# A nanobody against the helical surface of a TraD family protein

The surface this nanobody covers on its target, a conjugal transfer TraD family protein from Gammaproteobacteria, is made of two helical stretches and the loops that follow them. It mixes leucine, isoleucine and alanine with charged side chains.

Target sequence: MSKQGDVLEGNDKSRKPRSEKTIKQKIASAQMRLNRLKTKEKSLSKSAETRLKIILGAEVAKAVGCKVEDVDKEFVLGILIHFKNLGADDKARFKLRGKRFLDELIGRQ

Starting nanobody (VHH): QLQLVESGGGLVQAGGSMRLSCAASRNTSIELVGWHRQAPGKQRELVAKILGRSTDYADSVKGRFTISRDNTKNTVYLQMNSLKVEDTAVYYCAAFDFDTRQRYWGQGTQVTVSS

Backbone model:
């Protein structure tokens, strides 16, 4: 008795899926993707904000010459509040000191 | 351990443009980054600096060079336009890591501007 050796080429499904449901499914999928992207954007923005806060804390601690946990926050905030409304010439002078400090950190002589 | 890898250098004609890249290999902190250059027989000089969104430039490159950062790629760029022969130098990036309180240097990339 011989074995069958044919390879079938039959199509299994003949239902017609393309209809209003297909278009509605594409719309729903696009809306879901948009929502995921909006959620991801919000999460990235929050993460970026937190990183900026951490870095600012490290910059202040370096400038005052101690570990972050050892920063005298009342003193530092008192200085910042006291000088909050400096005139333009004074602000420029202090900003120059900050620029020099940062330049030295990245290797300027 | 922050490691910096520079790329993008090469030969360019005067008046041309070139972009250098400084990619950090670990740690996402590239908050304070500077580009230095050293021409033969000259002292190394700081030409551009970025801190957060704040940028600063040496007078010799203002208006021609732009420093920028892409935090998603952990990379800092130096876009150099209107290049002059006197811009010929080895360019180095440096970063200061506020957590380790150490400065890190790249290996340098040669930029040669021919007339």
């Amino acid at each position: 008795m011989s074995k069958q050796g044919d390879v079938l080429e039959g199509n299994d499904k003949s239902r017609k899926p393309r209809s209003e449901k297909t278009i509605k499914q594409k719309i729903a999928s696009a809306q879901m993707r948009l929502n995921r992207l909006k959620t991801k954007e919000k999460s990235l923005s929050k993460s970026a904000e937190t990183r900026l806060k951490i870095i600012l804390g490290a910059e202040v601690a370096k400038a005052v010459g101690c570990k972050v946990e050892d920063v005298d926050k009342e003193f530092v905030l008192g200085i910042l509040i006291h000088f909050k409304n400096l005139g333009a010439d004074d602000k420029a002078r202090f900003k120059l000191r900050g620029k020099r400090f940062l330049d030295e950190l990245i290797g300027r002589q | 351990q922050l490691q910096l890898v520079e790329s993008g250098g090469g030969l360019v004609q005067a008046g041309g443009s070139m972009r250098l890249s400084c990619a950090a290999s670990r740690n996402t902190s590239i908050e304070l980054v500077g580009w230095h250059r050293q021409a033969p027989g000259k002292q190394r000089e700081l030409v551009a600096k970025i801190l957060g969104r704040s940028t600063d430039y040496a007078d010799s490159v203002k208006g021609r060079f732009t420093i920028s950062r892409d935090n998603t790629k952990n990379t800092v760029y130096l876009q150099m336009n209107s290049l002059k022969v006197e811009d010929t130098a080895v360019y180095y990036c440096a970063a200061f890591d506020f957590d380790t309180r150490q400065r890190y240097w790249g290996q340098g990339t040669q930029v040669t501007v021919s007339s």

Numbering is sequential along each chain and follows no antibody scheme. One helical stretch of the site runs from target Arg51 to Lys62, with Cys66 and Lys67 in a loop beyond it. The other runs from Lys99 to Ile106 and leads into Gly107 and Arg108. All structures and outcomes here are computed from predicted interfaces, and none is measured. Each design is made from the running best, initially the starting nanobody, and a mutation is carried forward only if it improves the prediction.

## L32F

Binder Leu32, in CDR1, rests against target Leu105 and Ile106. The sequence containing L32F is predicted to bind much more loosely. No reliable pose emerges, so the new contacts are unknown, but the rigid ring may be too bulky for the space that leucine fills.

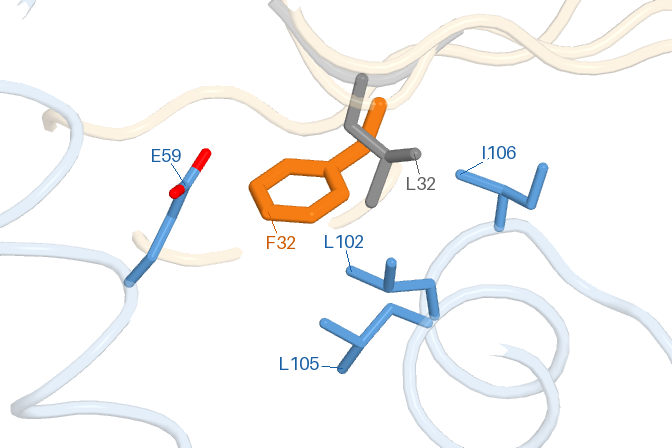
L32F laid onto the earlier pose, with the old side chain gray, the new one orange, and target Glu59, Leu102, Leu105 and Ile106 blue. These views use one predicted model apiece and draw its polar contacts as dashes; the text counts only contacts that most of the models share.

## R103S

In CDR3, binder Arg103 hydrogen-bonds to the backbone of target Glu104 and Leu105 and lies against Ile106 and Gly107. Compared with the running best, R103S produces looser predicted binding. The variant cannot be placed with confidence. Backbone carbonyls at a helix end are good partners for arginine, and serine is probably too short to reach them.

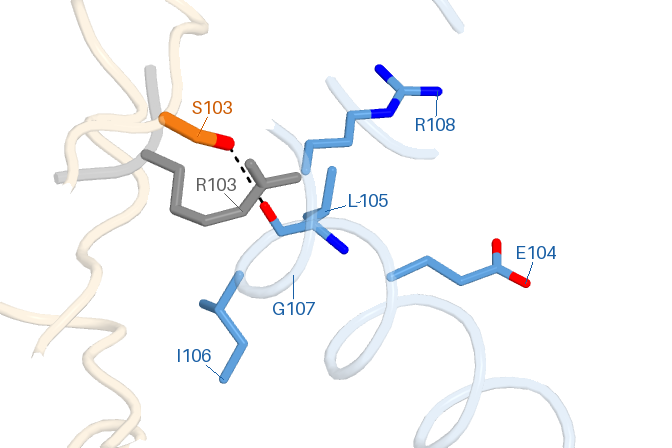
R103S beside target Glu104, Leu105, Ile106, Gly107 and Arg108.

## K49Q

Lys49, in the binder's CDR2, forms a salt bridge with target Asp103 and also touches Leu102 and Ile106. K49Q is expected to impair binding severely. The geometry of the complex becomes uncertain. Glutamine can still hydrogen-bond but has no charge, which points to the salt bridge as the likely loss.

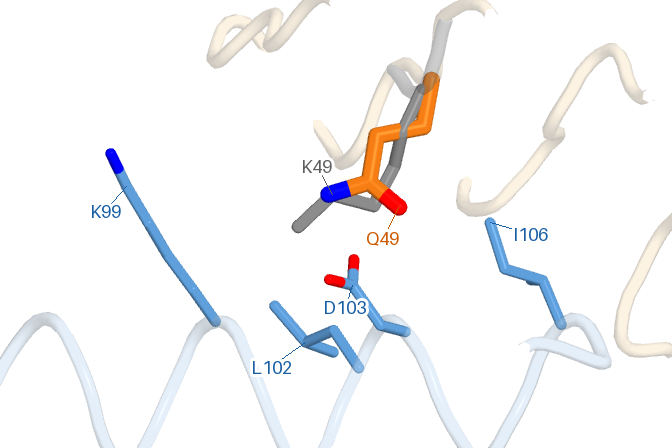
K49Q laid onto the earlier pose, with target Lys99, Leu102, Asp103 and Ile106.

## F98K

The ring of binder Phe98, in CDR3, spans both helical stretches, contacting target Ala58, Glu59, Lys62 and Leu105. Should the binder carry F98K, its predicted affinity falls sharply. There is no dependable structure to inspect. Lysine could in principle pair with Glu59, but it gives up the broad aromatic face and may bring a positive charge too close to Lys62.

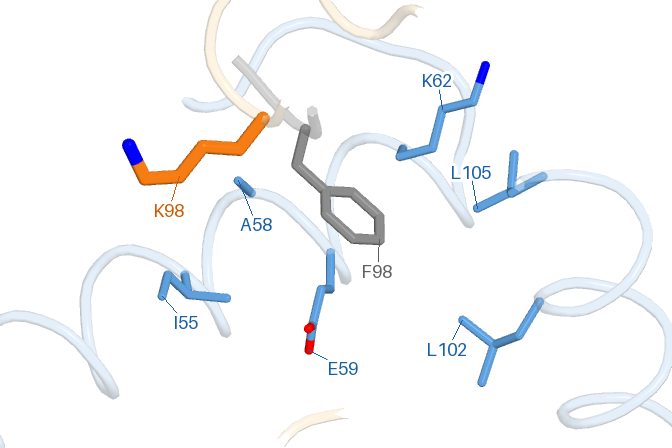
F98K laid onto the earlier pose, among target Ile55, Ala58, Glu59, Lys62, Leu102 and Leu105.

## R103M

This mutation puts a long, nonpolar side chain in place of binder Arg103, which bonds to the backbone of target Glu104 and Leu105. In the R103M variant, modelled binding is far weaker than in the running best. Its pose is unresolved. Methionine has much of arginine's reach but no side-chain donor, so length alone seems insufficient here.

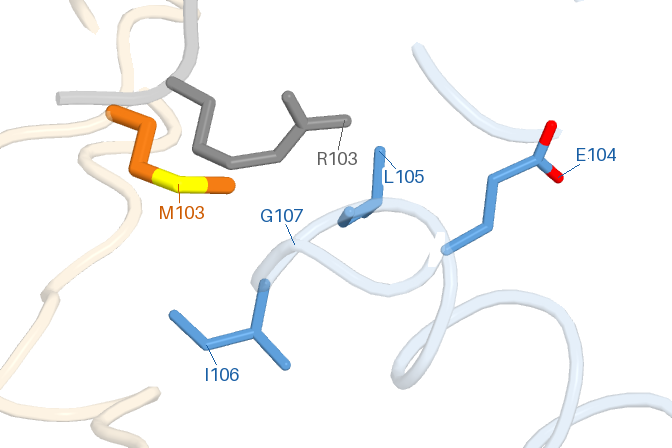
R103M beside target Glu104, Leu105, Ile106 and Gly107.

## D56G

Binder Asp56, in CDR2, only grazes target Lys99. Grafting D56G onto the running best loosens its predicted grip. No convincing pose results, and so faint a contact hardly explains the loss. A longer-range attraction between the carboxylate and the lysine is one possibility.

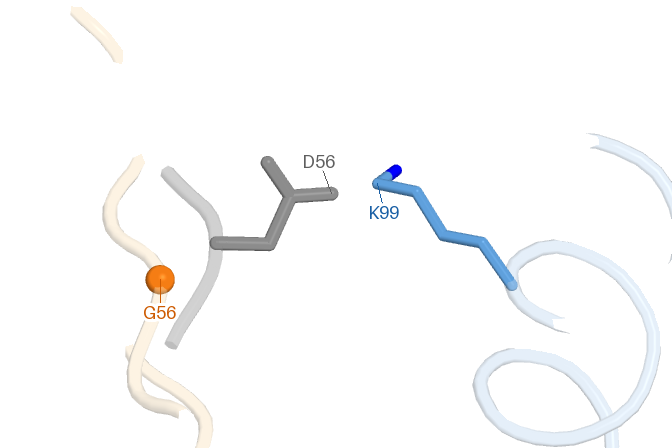
D56G near target Lys99.

## F96W

Phe96, in the binder's CDR3, sits against target Leu105. The sequence containing F96W is predicted to bind more loosely. Where the indole would settle is unclear. Tryptophan remains aromatic, but its larger outline may spoil a fit that suits the phenyl ring.

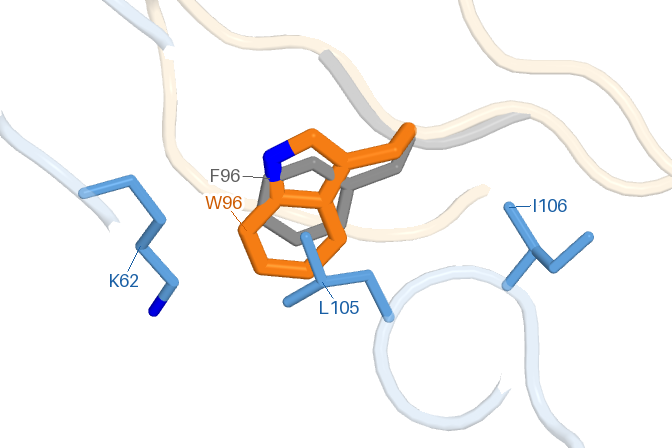
F96W laid onto the earlier pose, with target Lys62, Leu105 and Ile106.

## R101Q

Binder Arg101, also in CDR3, leans on target Lys62 and hydrogen-bonds to the backbone of Cys66. Compared with the running best, R101Q produces roughly equivalent predicted binding. Gln101 stays against Lys62 and now hydrogen-bonds to it, while the bond to Cys66 disappears. One polar interaction seems to stand in for the other, and with no clear gain, Arg101 stays.

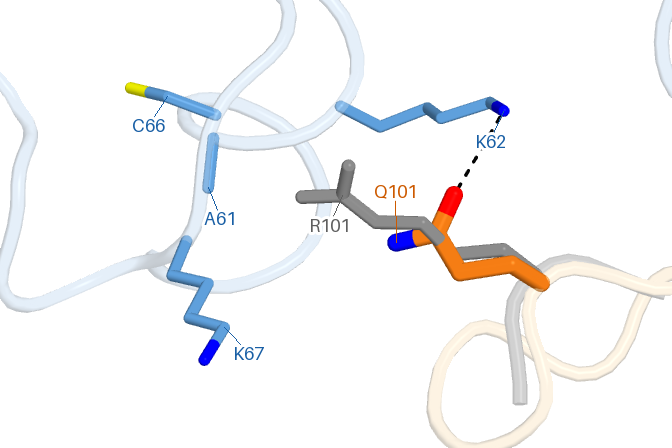
R101Q with target Ala61, Lys62, Cys66 and Lys67.

## D56N

Here binder Asp56, at the edge of contact with target Lys99, becomes its neutral amide. D56N is expected to impair binding. The binder's placement is uncertain. Asparagine keeps nearly the same shape and shares with glycine the loss of charge, so an electrostatic role is plausible, although the contacts do not establish one.

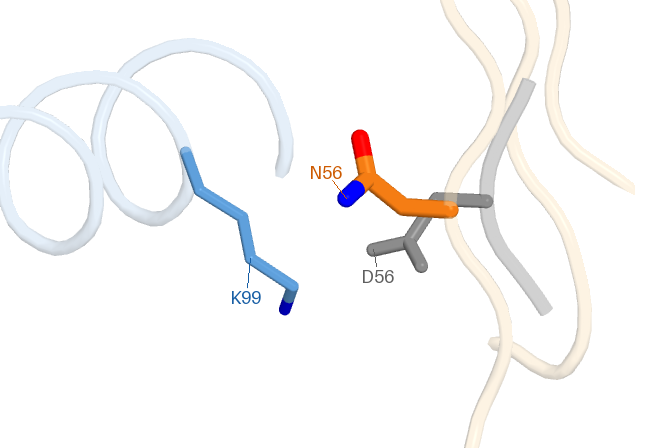
D56N near target Lys99.

## F96I

A branched aliphatic side chain replaces the ring of binder Phe96, which contacts target Leu105. Should the binder carry F96I, its computed affinity drops steeply. No trustworthy pose is found. Taken with the tryptophan result, this suggests that the position depends on phenylalanine's particular size and flatness as well as its hydrophobicity.

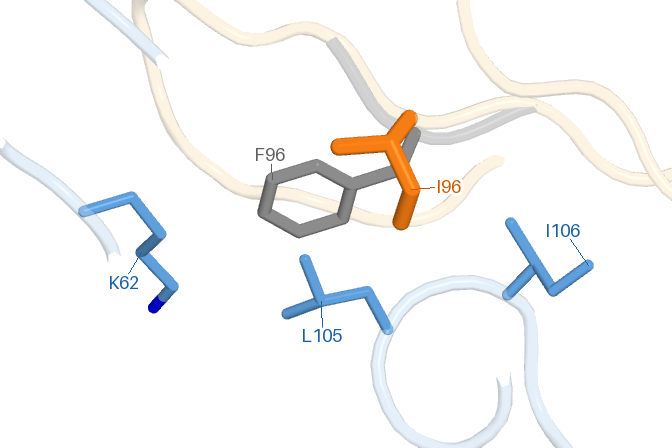
F96I laid onto the earlier pose, with target Lys62, Leu105 and Ile106.

## F98Q

Binder Phe98, nestled among target Ala58, Glu59, Lys62 and Leu105, gives way to a neutral polar residue. In the F98Q variant, predicted binding is weaker than in the running best. The new contacts cannot be assigned reliably. The penalty is smaller than with lysine, which would fit a cost for losing the ring and a further cost for adding charge.

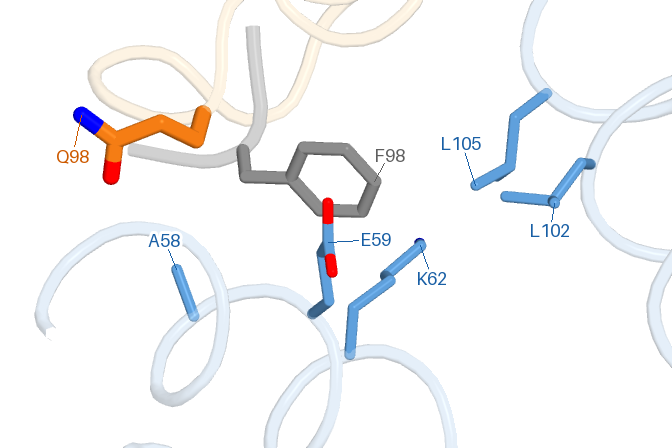
F98Q laid onto the earlier pose, among target Ala58, Glu59, Lys62, Leu102 and Leu105.

## L51I

Binder Leu51, in CDR2, makes a hydrophobic contact with target Leu102. Grafting L51I onto the running best improves its predicted grip, and this design becomes the running best. Ile51 touches the same leucine, so no new partner accounts for the gain. Moving the branch closer to the backbone may give a snugger fit or steady the local conformation.

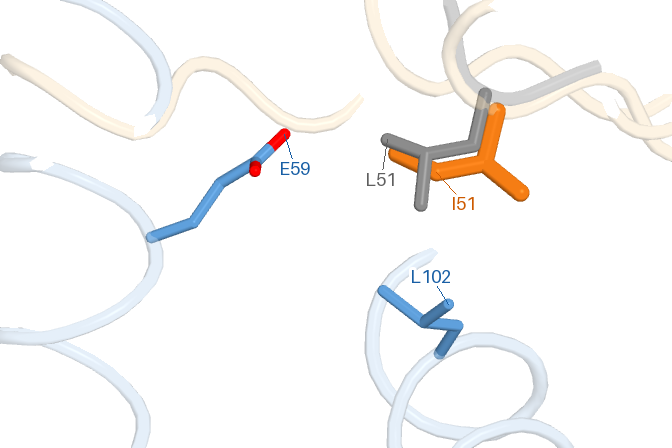
L51I with target Glu59 and Leu102.

## E31D

In the design carrying L51I, binder Glu31 of CDR1 touches target Ile55 and Glu59, bringing like charges close together. The sequence containing E31D is predicted to bind more tightly, and the running best now carries both mutations.

Asp31 keeps the Ile55 contact and no longer presses against Glu59, although their charges remain close. The shorter side chain may ease an unfavorable encounter without removing it. The interface also shifts elsewhere: binder Ala94 gains contact with target Ile106, while binder Leu46 loses target Asp103 and binder Lys49 loses target Ile106. The benefit may therefore not be wholly local.

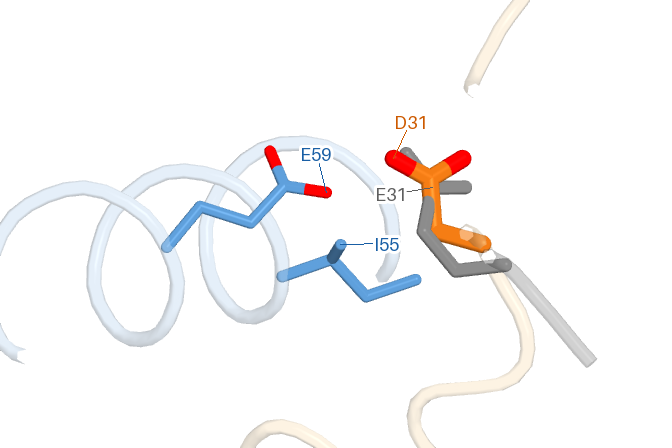
E31D with target Ile55 and Glu59.

## G34F

Binder Gly34, in CDR1, makes only glancing contact with target Ile106. G34F is expected to impair binding greatly. The complex has no well-defined pose. Glycine probably leaves room for the target's isoleucine or for neighboring binder side chains, and a phenyl ring would crowd that space.

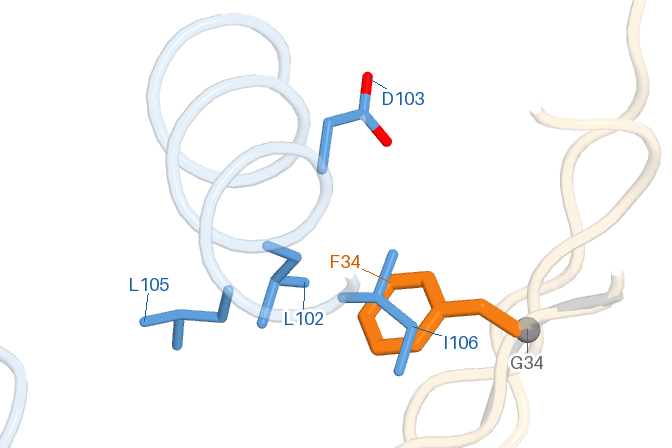
G34F laid onto the earlier pose, with target Leu102, Asp103, Leu105 and Ile106.

## L32V

In the running best, binder Leu32 contacts target Leu102 as well as Leu105 and Ile106. Should the binder carry L32V, its predicted affinity falls a long way. The arrangement is too uncertain to read, but valine may be too short to span this hydrophobic patch. With both a larger and a smaller replacement faring poorly, a close match of shape seems to matter.

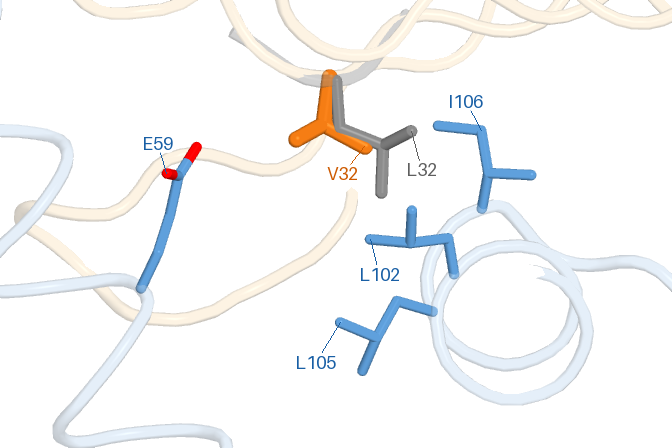
L32V laid onto the earlier pose, with target Glu59, Leu102, Leu105 and Ile106.

## A94V

Binder Ala94, at the start of CDR3, touches target Ile106. In the A94V variant, modelled binding is about as strong as in the running best. Val94 keeps that contact, while binder Leu46 regains target Asp103 and binder Lys49 regains target Ile106. There appears to be room for a little more bulk, but the added contacts bring no clear benefit, and Ala94 is retained.

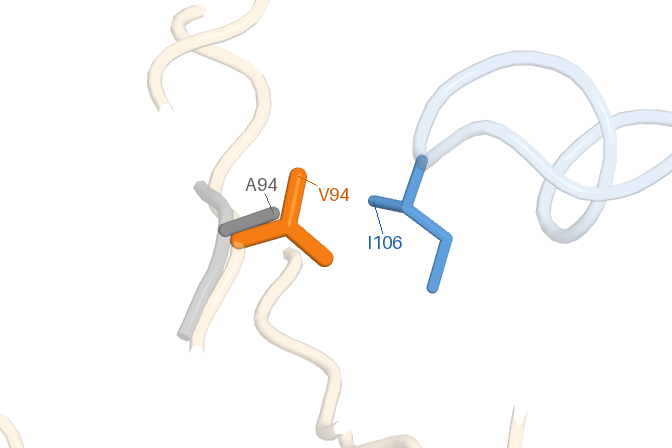
A94V beside target Ile106.

## F98L

This mutation keeps binder position 98 hydrophobic while removing the ring that meets target Ala58, Glu59, Lys62 and Leu105. Grafting F98L onto the running best greatly loosens its predicted grip. The leucine's contacts cannot be trusted. All the replacements tried here suggest that the ring itself matters, though nothing in the contacts explains why leucine fares worse than glutamine.

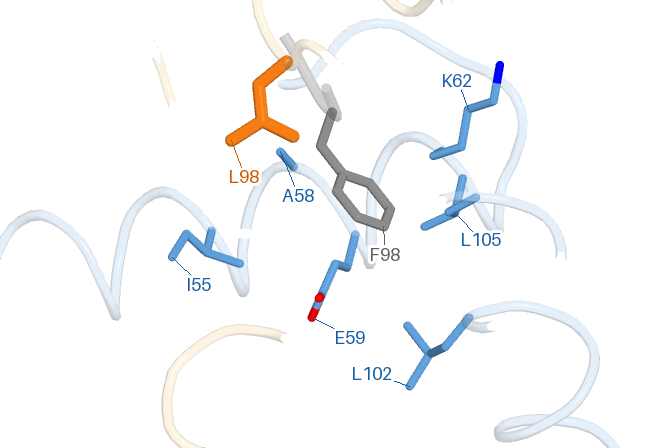
F98L among target Ile55, Ala58, Glu59, Lys62, Leu102 and Leu105.

## R103Y

In the running best, binder Arg103 hydrogen-bonds to the backbone of target Leu105 and lies along Ile106 and Gly107. Compared with that design, R103Y produces far looser predicted binding. No pose is established with confidence. Tyrosine offers a hydroxyl donor, but on a rigid, neutral ring that probably cannot mimic arginine's flexible reach and positive charge at the helix end.

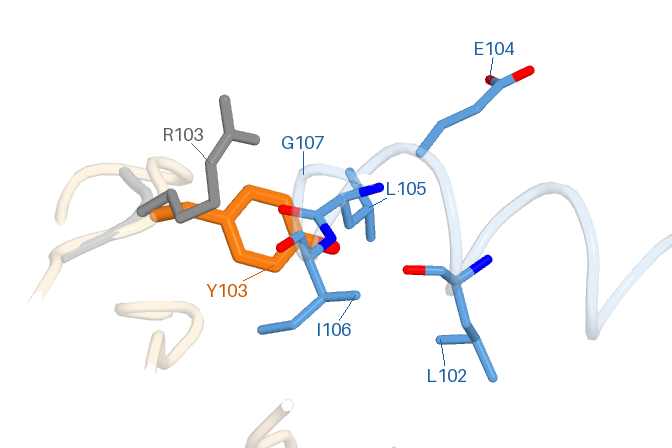
R103Y laid onto the earlier pose, with target Leu102, Glu104, Leu105, Ile106 and Gly107.

## The design with L51I and E31D

The best design overall carries L51I and E31D. Its predicted binding is far better than that of the starting nanobody, although confidence in the modelled interface is only moderate.

Final sequence: QLQLVESGGGLVQAGGSMRLSCAASRNTSIDLVGWHRQAPGKQRELVAKIIGRSTDYADSVKGRFTISRDNTKNTVYLQMNSLKVEDTAVYYCAAFDFDTRQRYWGQGTQVTVSS

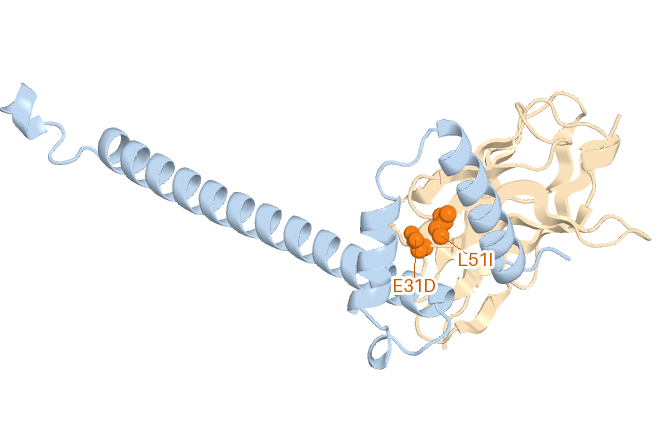
The whole final complex, with the target pale blue, the binder pale orange, and the side chains changed by E31D and L51I as orange spheres.

## What this target wants from a binder

The predictions favor a closely fitted hydrophobic surface over target Leu102, Leu105 and Ile106. On the binder, that means leucine at 32, phenylalanine at 96, and phenylalanine at 98 to reach across to the other helical stretch. Isoleucine is preferred to leucine at 51, glycine to a bulky ring at 34, and either alanine or valine serves at 94.

Around this core, they favor binder Lys49 for its salt bridge to target Asp103, and binder Arg103 for the backbone at the helix end. In the binder's framework, His36 hydrogen-bonds to the backbone of target Ile106 and Leu46 contacts Ile106 and Arg108, though neither position is varied. Binder position 101 accepts arginine or glutamine. Aspartate is favored over glutamate at binder position 31, near target Glu59, and over glycine or asparagine at 56, even though it lies near target Asp103 in the final model.

The changes to avoid, on these predictions, are removing the charge at binder positions 49, 56 or 103, filling the space at 34 with a ring, and reshaping 32, 96 or 98, even with another hydrophobic residue. The computed gains come from small changes of shape beside the core that preserve each side chain's chemistry.